Reading a nanobody interface with an HPr family protein

The target, an HPr family phosphocarrier protein from Eubacteriales: MRQFSYKVNDKLGIHARPANALAKMAKKYECRIELKKGNEGVDMKKMMAMMKLNIHCGEAVQVVLEGADEDKAYSEVSEYFQNNI

The starting nanobody: QVQLQESGGGLVQAGGSLRLSCAASGHTSSIKEIGWFRQAPGKEREFVGAIQWRRDLTSYADSVKDRFTISRDNAKNTVYLEMNNLKPEDTAVYYCAAEVTNNVITHDASAYQYWGQGTQVTVSS

Computed backbone of the complex, before any changes:
Amino acid sequence: MRQFSYKVNDKLGIHARPANALAKMAKKYECRIELKKGNEGVDMKKMMAMMKLNIHCGEAVQVVLEGADEDKAYSEVSEYFQNNI
Amino acid sequence: QVQLQESGGGLVQAGGSLRLSCAASGHTSSIKEIGWFRQAPGKEREFVGAIQWRRDLTSYADSVKDRFTISRDNAKNTVYLEMNNLKPEDTAVYYCAAEVTNNVITHDASAYQYWGQGTQVTVSS
């Protein structure tokens, strides 16, 4: 299991564009990828579930990855957050 | 080159409190995060919590959430771990570690480049 926390920097938060990009990215992997805000967690492979979290600029999120390909998924997803969110 | 030194460990009764310090020296401007990890005998090193050096982000392991608080004093290049309502299962060697490359708080010890020598915390009933 791999995990990281990130403070959202994008002024629009996790809006439709990054949510779509993350969902497409997450679907490439077999592992479970969860996006959490506080106690609320959703499947990152589901764009609309991420949109419903209503994540704004300055909010902290956590990503949890668990599965056989979690290391590759962690690298790509964490890099996407740092560069685009 | 970042050097880290923990202090403040010791023996405390269950329900008690203890504050650990992590003093950083050397190239401290390169630090992105300071993390706290712990290792009990016969167990793997586990994430306790972390704080970003210059941003307002903290993260905690579920097992210590609401009991432990991490803060920093950038003027002293020091991060603190305030431990409250201590339990025997909190007994471990506590390490601080510095991450100097990424802007995420990772729970993975292998991502941290610099480590202190550790300080023993023992919680008795």

The site covers the target's first strand, Arg2 to Lys7, neighboring strand residues Ala60 and Gln62, and a helical face bearing Tyr74, Ser78 and Gln82. The binder meets it with its CDR2 and CDR3 loops. Residues are numbered sequentially along each chain, not by an antibody scheme. All structures and outcomes here come from computer prediction, and none has been measured.

We begin in the binder's CDR2 with Leu57 to Met, which the calculation disfavors. Leucine rests against the target's Ser5, Tyr6, Lys7 and Ala60, whereas the methionine variant cannot be placed reliably. A branched side chain may fill this patch better than a flexible one.

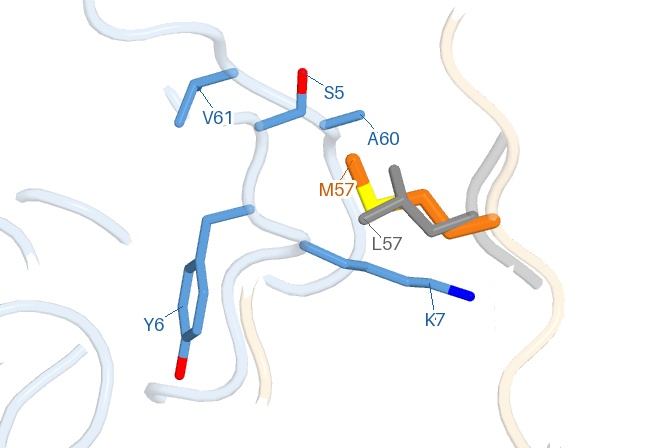
Leu57 to Met near target Ser5, Tyr6, Lys7 and Ala60, with the old side chain gray, the new one orange and target residues blue. Throughout, dashed lines are the polar contacts of just the one model drawn; the text counts only contacts that most of the models share.

Ile105 to Trp, in CDR3, is also disfavored. The isoleucine's backbone hydrogen-bonds to that of target Ser5, as paired strands do. With tryptophan the docking becomes uncertain, perhaps because the bulky ring hinders that close approach.

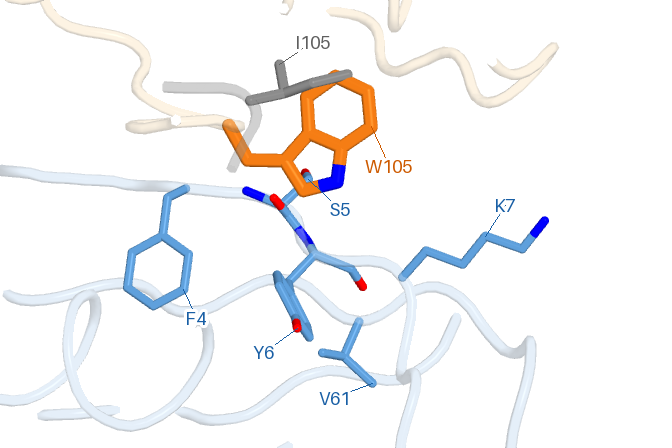
Ile105 to Trp, overlaid on the earlier pose, near target Phe4, Ser5 and Tyr6.

Changing CDR2's Asp56 to Glu is disfavored by the calculation. Aspartate only grazes target Lys7, and glutamate, with the same charge and longer reach, yields no dependable complex. So faint a contact does not explain the result.

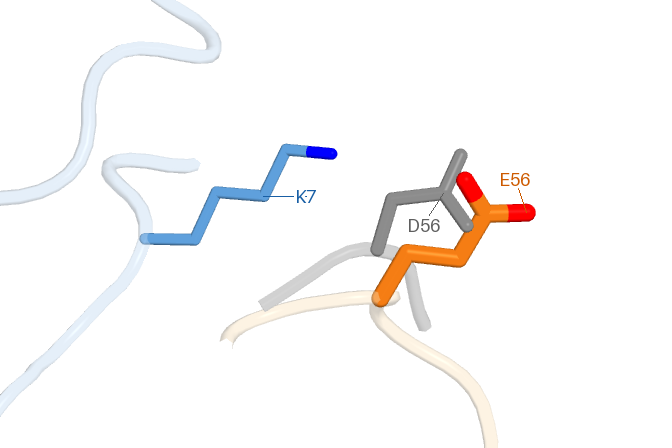
Asp56 to Glu beside target Lys7.

The binder's Ile105 to Pro is likewise disfavored. Proline lacks an amide hydrogen and restricts the backbone, either of which could spoil the pairing with target Ser5. No clear binding arrangement emerges.

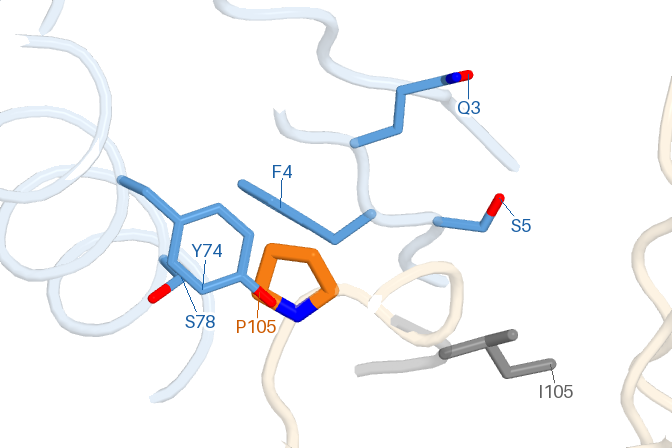
Ile105 to Pro, overlaid on the earlier pose, near target Gln3, Phe4 and Ser5.

In CDR3, Asn102 to Ile comes out disfavored. Asparagine lies against target Gln82, while the variant's position is unresolved. A branched hydrocarbon may be a poor neighbor for that polar amide.

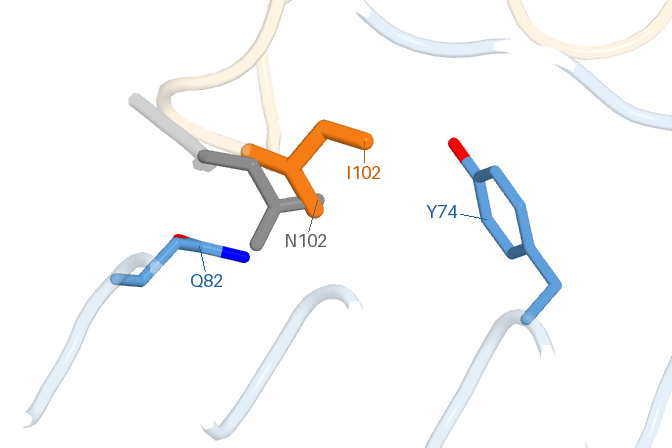
Asn102 to Ile near target Tyr74 and Gln82.

Further along CDR3, His107 to Tyr is favored by the calculation. Histidine leans on target Gln3; tyrosine keeps that contact, reaches Phe4 and hydrogen-bonds to Ser5. Its longer, hydroxyl-tipped ring seems suited to spanning the strand. This becomes the best design so far, and the next steps build on it.

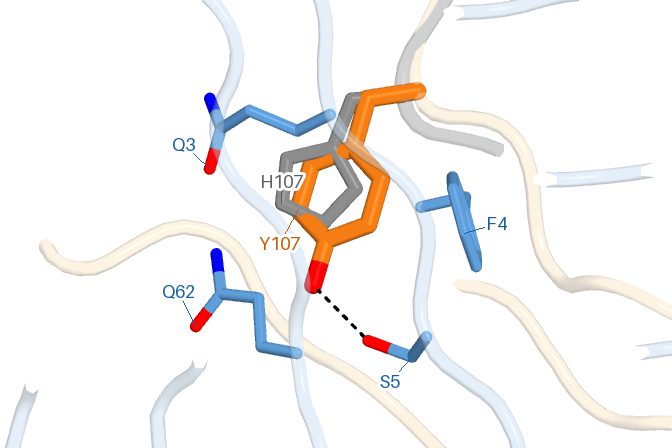
His107 to Tyr near target Gln3, Phe4, Ser5 and Gln62.

With Tyr107 in place, the binder's Asp56 to Glu is again disfavored. Either acid only brushes target Lys7, but the variant loses the hydrogen bond between binder Ser59 and target Ser5. The extra length may unsettle CDR2.

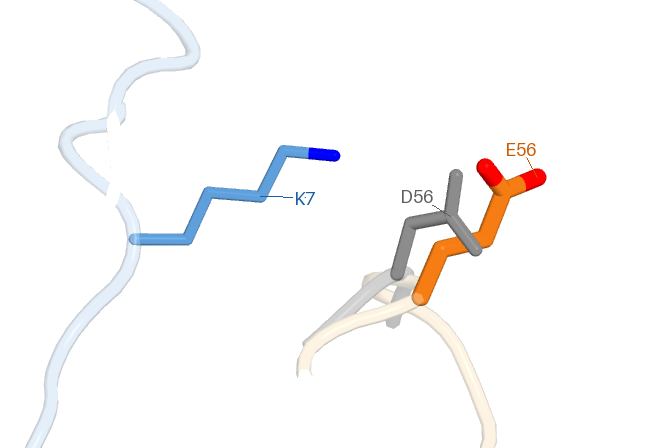
Asp56 to Glu in the Tyr107 design, beside target Lys7.

The calculation strongly disfavors Asn103 to Gly in CDR3. Asparagine bonds to target Gln82 through its backbone, which glycine could in principle do too, yet the complex becomes ill-defined. Glycine's freedom probably loosens the loop: a backbone contact can still depend on the side chain.

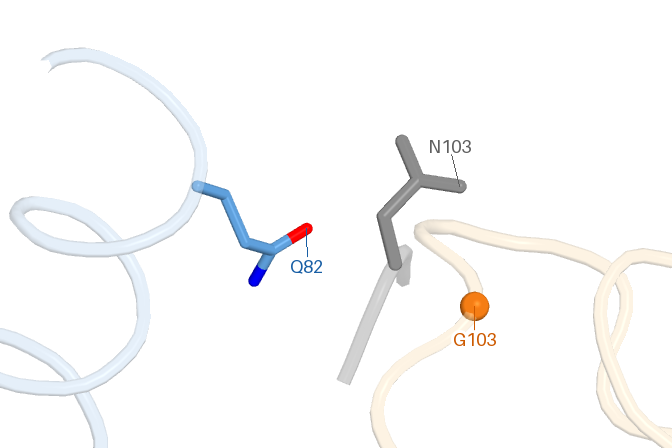
Asn103 to Gly, overlaid on the earlier pose, beside target Gln82.

Back in CDR2, Asp56 to Gln is heavily disfavored. The light touch on target Lys7 gives way to an uncertain docking. Glutamine is as long as glutamate but neutral, so both shortness and negative charge may matter here.

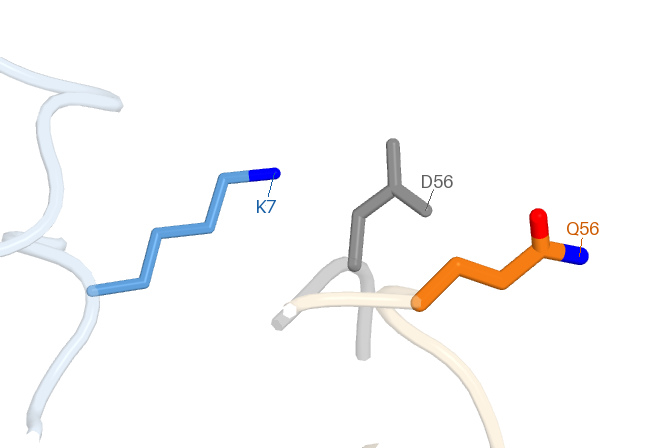
Asp56 to Gln beside target Lys7.

Next door, Leu57 to Asp is disfavored by a wide margin. Leucine covers target Ser5, Tyr6 and Lys7, and the variant finds no trustworthy placement. Aspartate offers less nonpolar surface and is costly to strip of water. Together with methionine, it suggests that this patch needs both hydrophobicity and the proper shape.

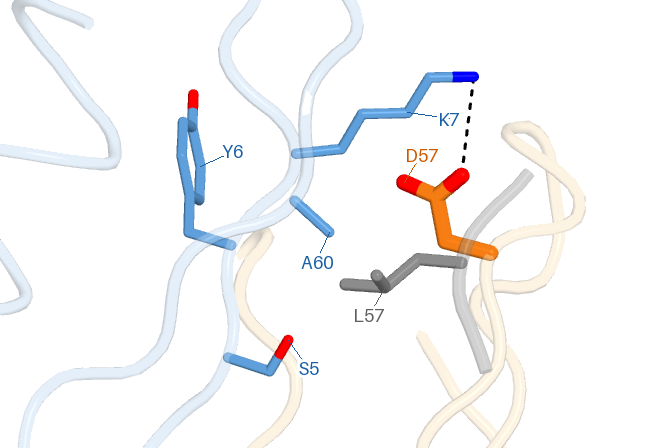
Leu57 to Asp near target Ser5, Tyr6, Lys7 and Ala60.

Glu99 to Gln, near the start of CDR3, is sharply disfavored. Glutamate makes no consistent contact with the target, yet neutralizing it leaves the complex in doubt. The contacts offer no explanation, though the charge might help organize the loop.

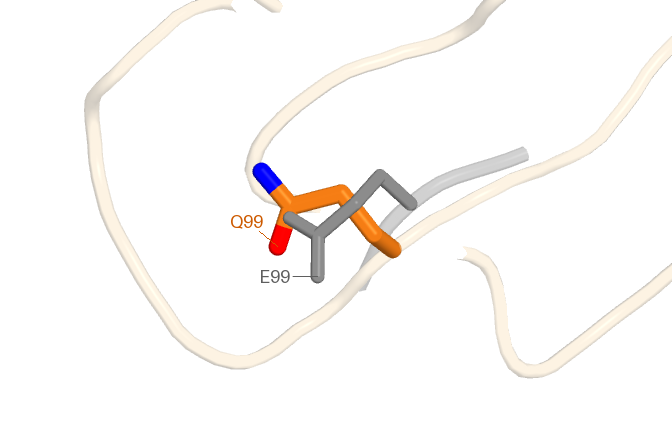
Glu99 to Gln, with no target residue close enough to draw.

The calculation favors the binder's Asn102 to Ser. In the best design so far, asparagine both touches and hydrogen-bonds to target Gln82, while serine hardly reaches it. Lost contact does not explain a gain, but with isoleucine in mind, a small polar residue may simply fit the loop more easily. Ser102 is carried forward.

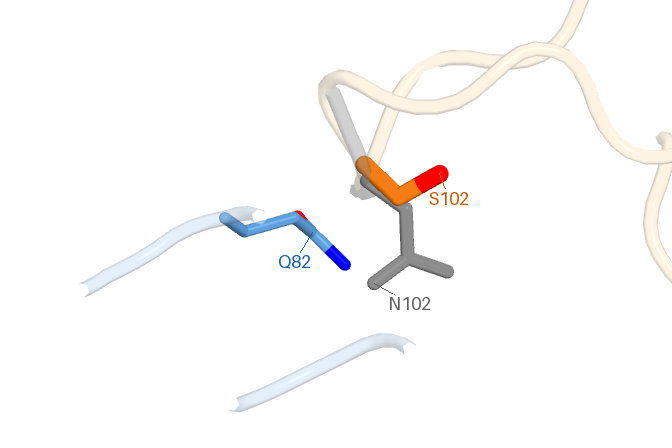
Asn102 to Ser beside target Gln82.

Thr106 to Ser, also in CDR3, is strongly favored. Both residues hydrogen-bond to target Tyr74, and binder Tyr107 now also contacts target Gln62. Removing threonine's methyl group may let this stretch settle more snugly. Ser106 joins Tyr107 and Ser102 in the best design so far.

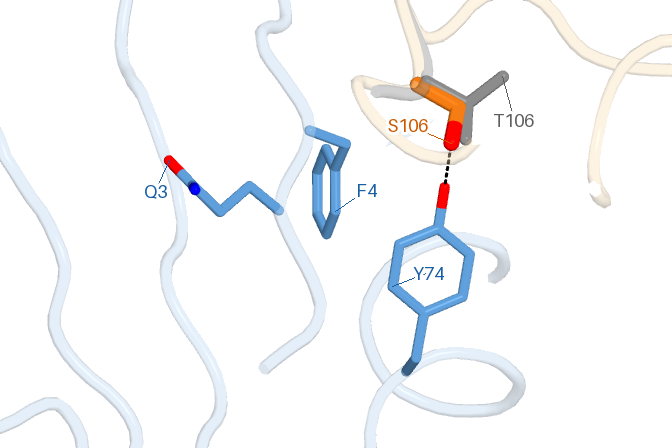
Thr106 to Ser near target Gln3, Phe4 and Tyr74.

At the same position, Ser106 to Glu is strongly disfavored by the calculation. The bond to target Tyr74 survives, but the neighbors pay. Binder Tyr107 gains contact with target Ser5 while losing its backbone bond to Gln3 and its contact with Gln62, and binder Asp108 no longer nestles against target Arg2. The long, charged side chain appears to displace this end of the loop.

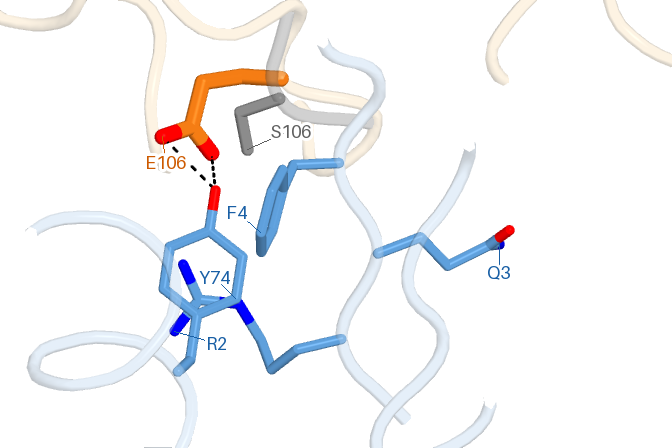
Ser106 to Glu near target Arg2, Gln3, Phe4 and Tyr74.

Reversing a CDR3 charge with Asp108 to Arg is heavily disfavored. Aspartate lies against target Arg2 and forms a salt bridge with it. Arginine would bring like charges together, which plausibly explains why no convincing complex is predicted.

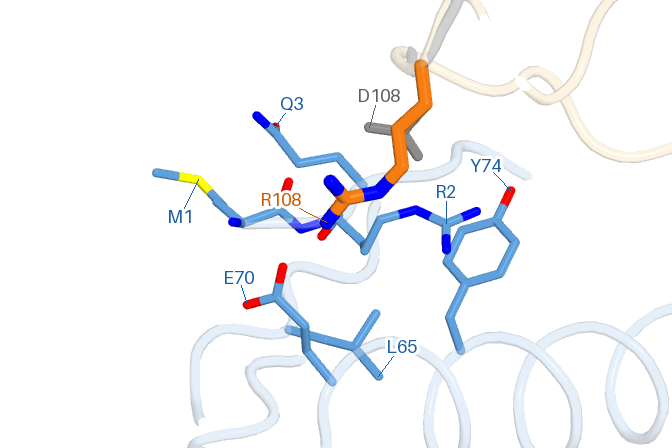
Asp108 to Arg, overlaid on the earlier pose, near target Met1, Arg2, Glu70 and Tyr74.

The binder's Ser106 to Phe is disfavored. The ring trades the hydrogen bond to target Tyr74 for close contact with Tyr74 and Ser78. Binder Arg55 gains a hydrogen bond to the backbone of target Lys7, and binder Asp108 gains one to Tyr74, but these evidently do not compensate. Since glutamate fares worse still, size alone is unlikely to be the issue; serine's advantage probably lies in being small, neutral and able to hydrogen-bond.

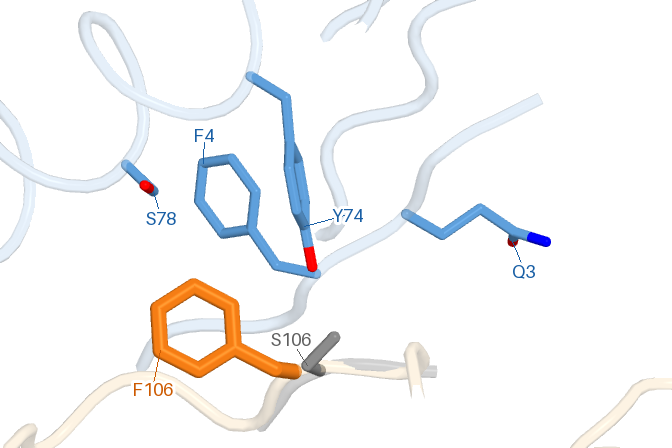
Ser106 to Phe near target Gln3, Phe4, Tyr74 and Ser78.

The best design overall carries Asn102 to Ser, Thr106 to Ser and His107 to Tyr. The calculation strongly favors it over the start and places it on the target with confidence.

Its sequence: QVQLQESGGGLVQAGGSLRLSCAASGHTSSIKEIGWFRQAPGKEREFVGAIQWRRDLTSYADSVKDRFTISRDNAKNTVYLEMNNLKPEDTAVYYCAAEVTSNVISYDASAYQYWGQGTQVTVSS

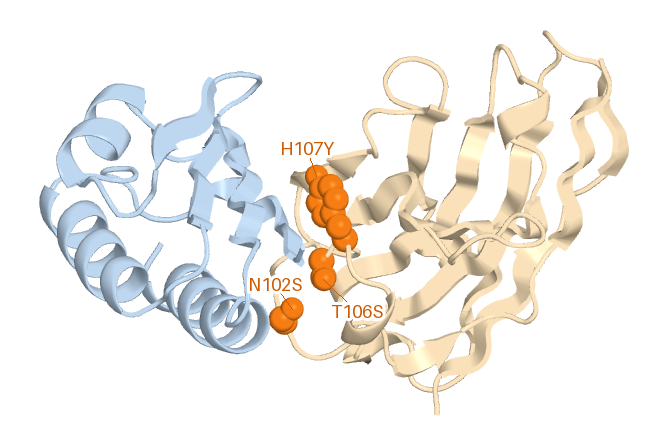
The final complex, with the target pale blue, the binder pale orange and the changed side chains as orange spheres.

For this target, the predictions favor a CDR3 that runs along the first strand, with binder Ile105 and Tyr107 pairing through their backbones to target Ser5 and Gln3. Position 107 suits an aromatic ring with a polar tip, 106 a small hydroxyl facing target Tyr74, and 108 an acid facing target Arg2. Binder Val104, never varied, supplies nonpolar contact with target Phe4, Tyr6, Ser78 and Gln82. Binder Asn103 holds Gln82 through its backbone, while 102 does best small and polar.

In CDR2, the predictions favor leucine at 57 over target Ser5 to Lys7, and the short acid Asp56, which forms a salt bridge and a backbone hydrogen bond with Lys7 in the final model. Binder Ser59 adds a hydrogen bond to target Ser5. The binder changes to avoid are longer side chains at 56, methionine or aspartate at 57, neutralizing Glu99, isoleucine at 102, glycine at 103, proline or tryptophan at 105, larger residues at 106 and a positive charge at 108.